Researcher: The target is a glyoxalase from Actinomycetes.

Target sequence: MSSELRPKLLVSDADSAIDFYTQALGAELILRIADDHGVVNHAELTLDSVVFALAQSVEEWGWNDPESVGGSPVLIMLTVSDPDATVGHMVKHGAELVIPVDNRPYGKRQGRVKDPFGHLWVISGEPR

Starting minibinder sequence: SSEREAREKILITLLKFLFNALREAKNEGDQERMREIRRAVRKIKRKTDSPRVQDVARAVLDAL

A model of the two together, with the target as the first chain:
Amino acid sequence: MSSELRPKLLVSDADSAIDFYTQALGAELILRIADDHGVVNHAELTLDSVVFALAQSVEEWGWNDPESVGGSPVLIMLTVSDPDATVGHMVKHGAELVIPVDNRPYGKRQGRVKDPFGHLWVISGEPR
Amino acid sequence: SSEREAREKILITLLKFLFNALREAKNEGDQERMREIRRAVRKIKRKTDSPRVQDVARAVLDAL
């Protein structure tokens, strides 16, 4: 038996976030659930074998996006084949470069970006 | 088949209705209503043989 972890990213504008993750990361939207007002309460995206979720923030439920609380308490590590290309695509689509991609002393090539919705990503891969 | 697709559409439409009811119950703090709606969604999930309907039902149960 193995565990599965599926984070649900809270964002200020879920449809814009879906567009960003599909364009910048190559994720594929596989499920979208919205209410009668168009508010997306649950969406699921795949990236290779990884599934993650996202939803529009709802203050009444304590579902707060990083911008509304002044930061993110989570760093999301994404391992990719080409961290330079992935960071470049994210920045092209509006992410903020926080730490440039470089070889790290612990044997990985990593960069850090803040996406347009305030979530922090460590984009990791193998050295060149 | 087109008959399987039509049945899936009906069930997904019902799940969307149940999701809207679930969200309304959550906004009102009506925990008993939420439990009743979740029970109905779980019944749909157990009875269907459609993987797509099963996934939508699971997502409704996970969404709130």
């Amino acid at each position: 038996m193995s565990s599965e972890l599926r984070p649900k990213l809270l964002v200020s504008d879920a449809d814009s976030a879906i567009d960003f993750y599909t364009q910048a990361l190559g994720a594929e939207l596989i499920l979208r659930i919205a209410d009668d007002h168009g508010v997306v309460n649950h969406a699921e995206l795949t990236l290779d074998s990884v599934v993650f979720a996202l939803a529009q923030s709802v203050e009444e439920w304590g579902w707060n996006d990083p911008e509304s609380v002044g930061g993110s308490p989570v760093l999301i590590m994404l391992t990719v084949s080409d961290p330079d290309a992935t960071v470049g695509h994210m920045v092209k689509h509006g992410a903020e470069l926080v730490i440039p991609v470089d070889n790290r002393p612990y044997g990985k090539r990593q960069g850090r970006v803040k996406d347009p919705f305030g979530h922090l990503w460590v984009i990791s891969g193998e050295p060149r | 088949s087109s008959e399987r697709e039509a049945r899936e559409k009906i069930l997904i439409t019902l799940l969307k209705f149940l999701f809207n009811a679930l969200r309304e119950a959550k906004n009102e703090g009506d925990q008993e209503r939420m439990r009743e709606i979740r029970r109905a969604v779980r019944k749909i999930k157990r009875k269907t043989d459609s993987p797509r309907v099963q996934d939508v039902a699971r997502a409704v149960l996970d969404a709130l």

Modeller: The structures and binding outcomes here are all predictions, with no measurements behind them.

Researcher: What does T13->A + R23->Y + D55->Y do to the binder?

Modeller: It ranks far better and becomes the parent. In helix 1, R23 forms a salt bridge with target D35 and rests against W61. Y23 gives up the bridge, hydrogen-bonds to target N41 and lies against N41, V58 and W61. In helix 3, D55 only grazes target L31, whereas Y55 hydrogen-bonds to target E44. The pose shifts, bringing binder K16 to target R32 and I33, and binder F19 to target H42. Position 13 makes no lasting contact. Tyrosine's ring and hydroxyl plausibly suit these partly polar, partly hydrophobic patches, but no single substitution can take the credit.

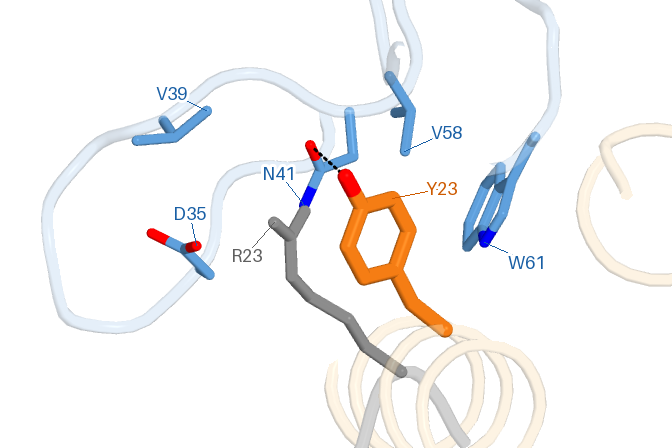
R23->Y, with the old side chain gray, the new one orange, and target D35, V39, N41, V58 and W61 blue. These views use one predicted model apiece and draw its polar contacts as dashes; only those that persist from model to model count as bonds in the text.

Researcher: How about K16->R + L64->V?

Modeller: Computed binding goes down sharply. R16 keeps lysine's hydrogen bond to the backbone of target R32 but loses its packing against I33. At the binder's tip, L64 touches target W61 and W63, while the shorter valine reaches only W61. Either loss of nonpolar contact could matter.

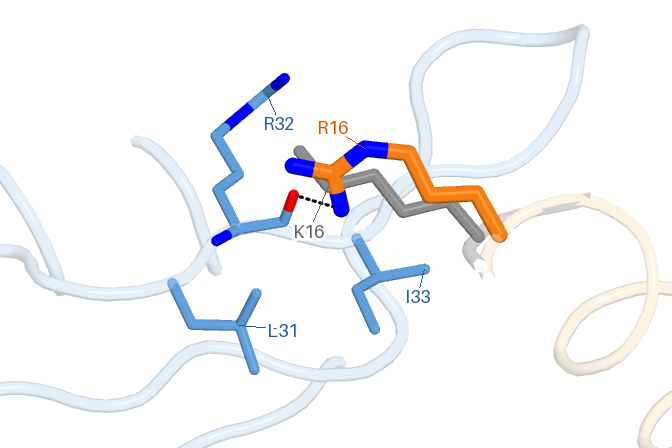
K16->R beside target L31, R32 and I33.

Researcher: And F19->L + A21->E + Y23->F?

Modeller: This mutant ranks far worse. Binder F19 spans target I33, N41 and H42, but leucine retains only I33. Lacking the hydroxyl, F23 loses the hydrogen bond to target N41, and it also leaves V58. Position 21 stays off the interface. Binder K16, N20 and R52 lose their hydrogen bonds to the target backbone, which suggests that the disturbance spreads.

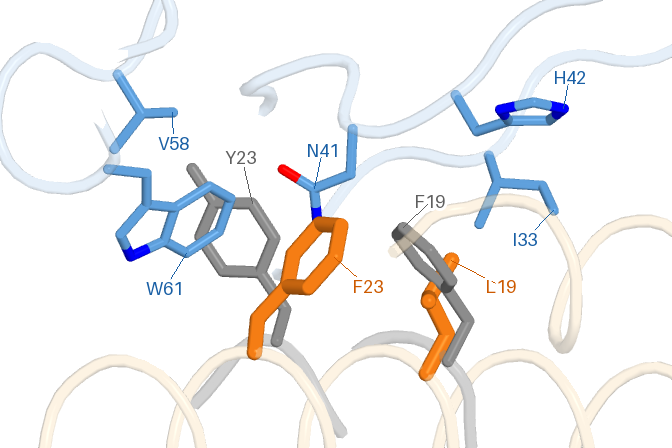
Y23->F and F19->L with target I33, N41, H42, V58 and W61.

Researcher: What happens with R52->Y + V56->Y + L64->A?

Modeller: It is computed to be strongly unfavorable. In the parent, R52 hydrogen-bonds to the backbone of target I30, V56 sits against target L31, and L64 meets the target's tryptophans. The mutant has no reliable placement, so its contacts are unknown. Crowding along helix 3 and lost packing at the tip are both possible.

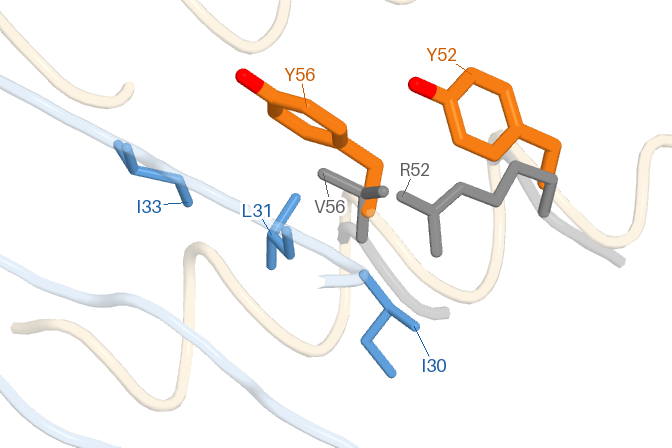
V56->Y and R52->Y near target I30, L31 and I33.

Researcher: What about A21->M + K26->H?

Modeller: Computed binding is about the same, so the parent stays. Neither residue at 21 engages the target, and H26 leans on target W61 as lysine does. That contact apparently does not require lysine.

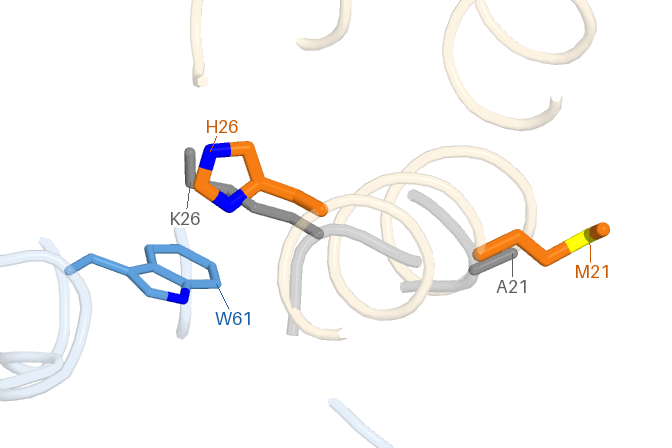
K26->H and A21->M with target W61.

Researcher: How does Y23->M + V60->I fare?

Modeller: It is predicted to bind far more weakly. Methionine has neither the ring nor the hydroxyl that Y23 presents to target N41, V58 and W61. Binder V60, in helix 3, only brushes target I33, and isoleucine adds bulk there. No dependable pose emerges to show which change matters.

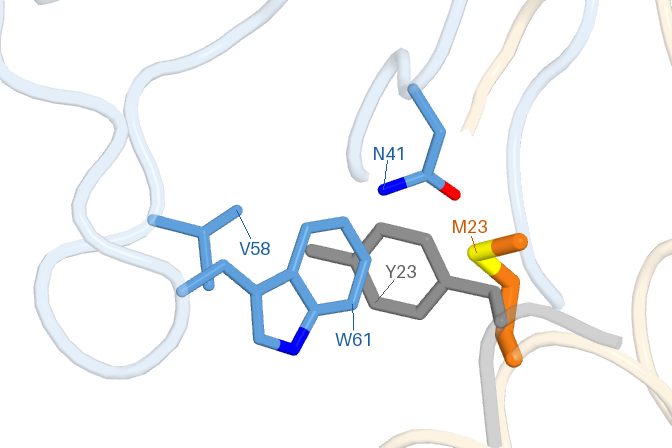
Y23->M beside target N41, V58 and W61.

Researcher: And Y23->L + L64->I?

Modeller: That pair ranks far worse than the parent. L23 touches target D35, N41 and W61, but loses V58 and the hydrogen bond to N41. I64 keeps target W61 and loses W63, so shape seems to count even at equal size. Binder K16 also lets go of target R32 and I33, and binder F19 of target H42.

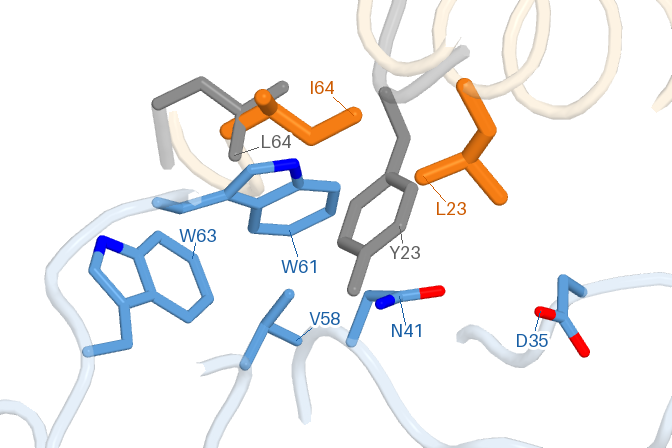
Y23->L and L64->I with target D35, N41, V58, W61 and W63.

Researcher: What comes of K16->Q + R52->Y?

Modeller: Computed binding drops steeply. The parent's K16 and R52 reach from separate helices to the backbone of one target strand, at R32 and I30. Their long, positively charged side chains are well suited to donating such hydrogen bonds. The replacements may fail to grip that strand, though the mutant's pose is too uncertain to tell.

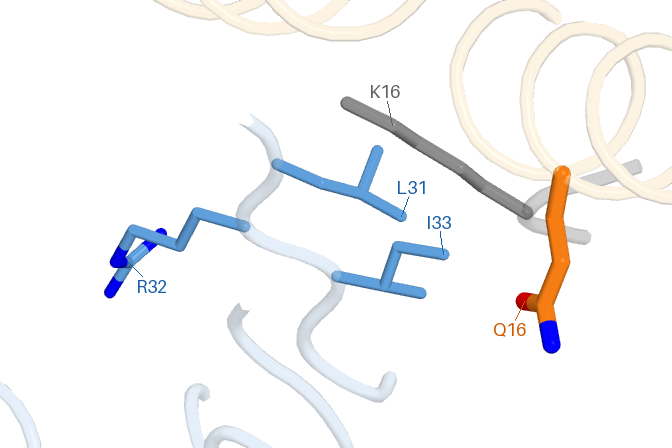
K16->Q near target L31, R32 and I33.

Researcher: What does Y23->W + K26->R + V56->L give?

Modeller: It is computed to be highly unfavorable. W23 keeps tyrosine's packing partners and adds target W63, but lacks the hydrogen bond to N41. R26 still meets target W61, and L56 still meets target L31, while binder R52 loses its bond to target I30. Broader packing apparently does not make up for the missing hydrogen bonds.

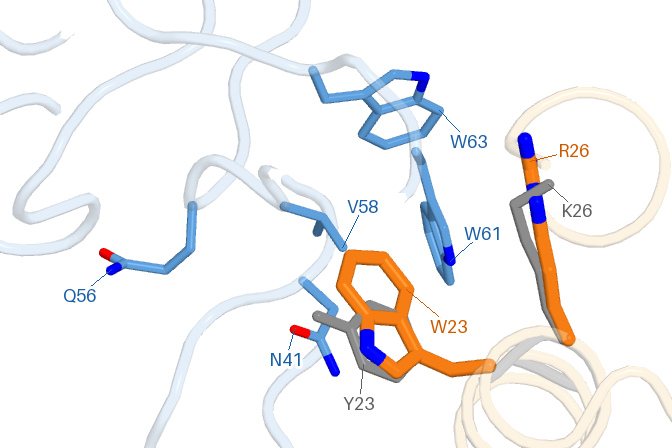
Y23->W and K26->R among target N41, Q56, V58, W61 and W63.

Researcher: How about K16->R + R52->E + L64->M?

Modeller: The mutant is predicted to bind much more weakly. R16 again bonds to target R32 without packing against I33. E52 cannot donate arginine's hydrogen bond to target I30 and makes no stable contact. M64 reaches target W61 but misses W63. Binder Y55 gains contact with target L31, seemingly too little to compensate.

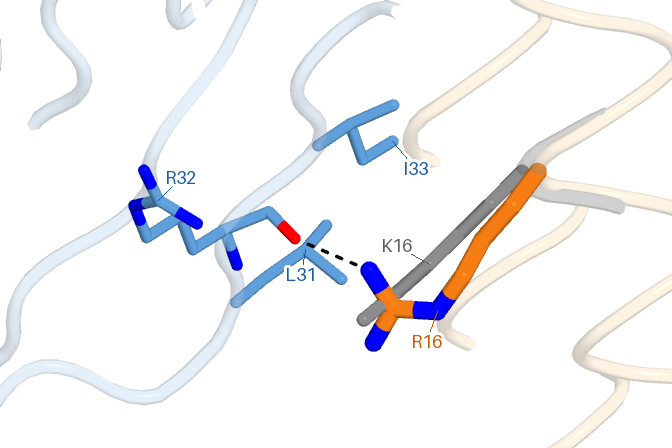
K16->R alongside target L31, R32 and I33.

Researcher: And F17->R + N27->S?

Modeller: This one ranks better and is the new parent. Both positions lie in helix 1. Residue 17 has no persistent target contact before or after. N27 hydrogen-bonds to and rests against target W61, whereas serine scarcely reaches it. The contacts do not explain the gain.

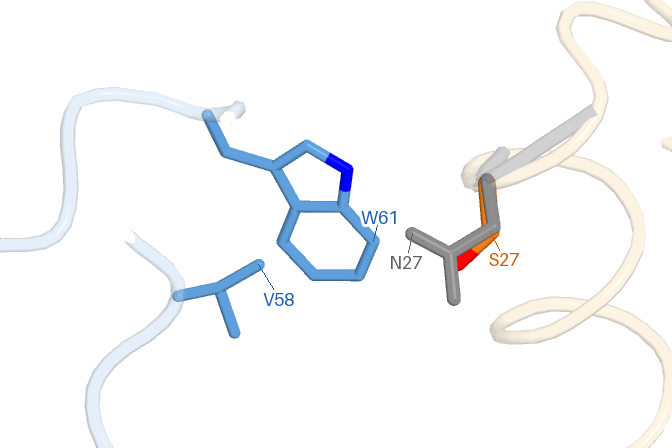
N27->S near target V58 and W61.

Researcher: What happens with F19->W + Y23->Q + V60->D?

Modeller: Computed binding goes far down, and the mutant cannot be placed with confidence. Tryptophan may crowd the spot where F19 fits against target I33, N41 and H42. Glutamine removes the ring that lies against target V58 and W61, and D60 would put a charge near hydrophobic target I33. Any of these could contribute.

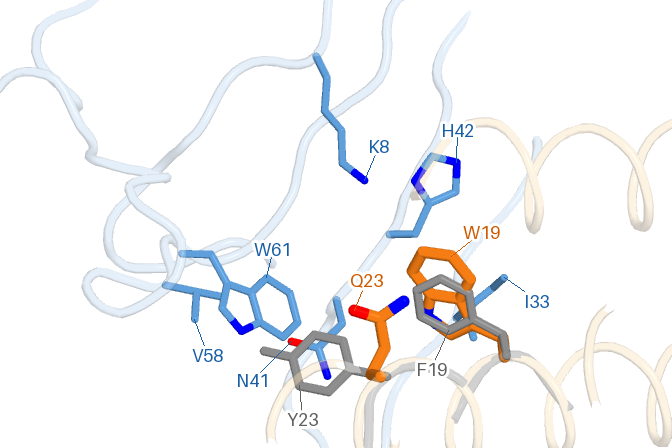
Y23->Q and F19->W, laid onto the parent's pose, with target K8, I33, N41, H42, V58 and W61.

Researcher: How does A21->M + Q31->K + K43->E compare?

Modeller: It ranks about level with the parent and is not kept. Binder position 21 in helix 1 and positions 31 and 43 in helix 2 have no sustained target contact either way, which probably explains why even a charge reversal matters little.

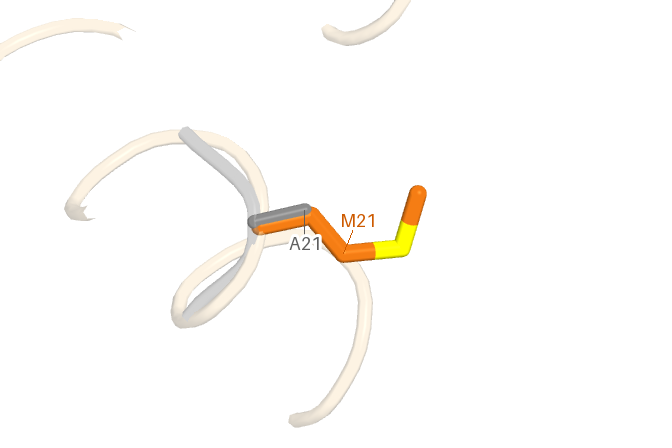
A21->M, with no target residue close enough to draw.

Researcher: What about Y23->R + A59->G?

Modeller: It ranks far worse. R23 regains the salt bridge to target D35 and hydrogen-bonds to N41, but loses tyrosine's packing against N41 and V58. The pose shifts, separating binder K16 from target R32 and I33, and binder F19 from target H42. This undoes much of the first mutant's rearrangement, suggesting that Y23 helps set the pose. Position 59 touches the target only lightly either way, but glycine could also destabilize helix 3.

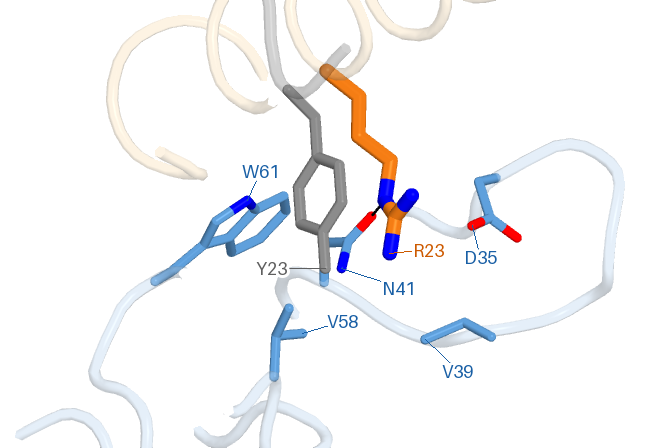
Y23->R with target D35, V39, N41, V58 and W61.

Researcher: And A6->R + E24->K?

Modeller: Computed binding is essentially unchanged, and the parent stays. Neither helix 1 position holds a target contact before or after, so the added positive charge seems to find no partner.

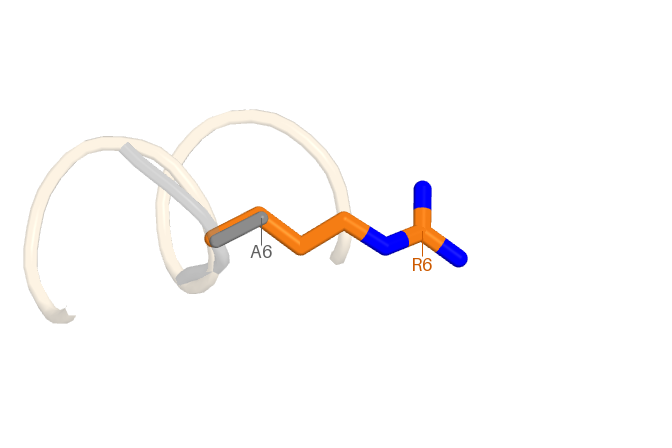
A6->R, with no target residue within drawing range.

Researcher: What does Q31->K + Q54->R do?

Modeller: It ranks about the same and is not carried forward. The old and new side chains, in helices 2 and 3, make no regular contact with the target. A salt bridge appears between binder D62 and target R6, without evident benefit.

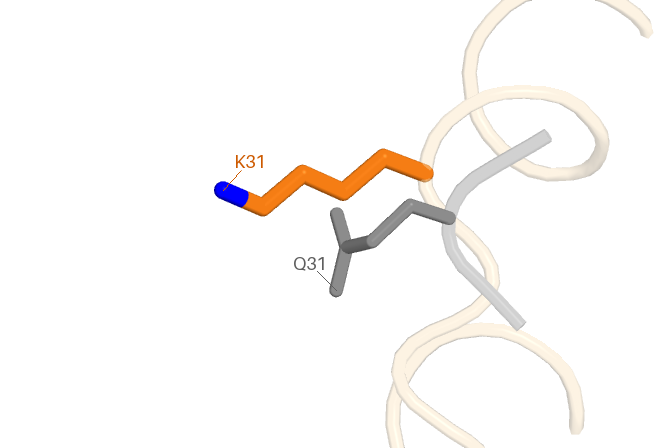
Q31->K, with no target residue near enough to show.

Researcher: Which design is best overall?

Modeller: It is the one carrying T13->A + F17->R + R23->Y + N27->S + D55->Y. It ranks far better than the start, and its interface is predicted with confidence.

Its sequence: SSEREAREKILIALLKRLFNALYEAKSEGDQERMREIRRAVRKIKRKTDSPRVQYVARAVLDAL

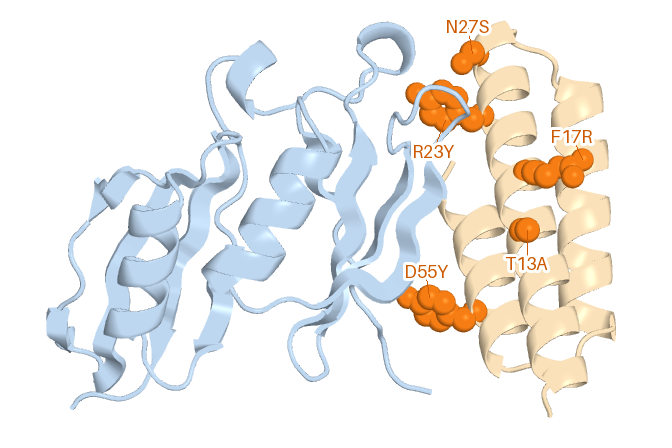
The whole final complex, with the target pale blue, the binder pale orange, and side chains that differ from the start as orange spheres.

Researcher: What does this target want from a binder?

Modeller: The predictions favor an aromatic center on helix 1: F19 against target I33, N41 and H42, and Y23 combining a hydrogen bond to target N41 with packing against V58 and W61. They favor hydrogen-bonding side chains along the target's strand backbone, with binder R52, K16 and N20 meeting target I30, R32 and A34, respectively. On helix 3, Y55 bonds to target E44, hydrophobic V56 covers target L31, and the backbone of A63 bonds to target K8. Leucine at binder position 64 spans target W61 and W63, while position 26 accepts lysine or histidine against W61.

The predictions argue against replacing binder K16, F19, Y23, R52 or L64, even with close relatives. Every mutant that does so ranks far worse, although each carries several substitutions, so the individual costs remain inferred. Charge changes away from the interface mostly leave computed binding where it is, and a new salt bridge is no assurance of a gain.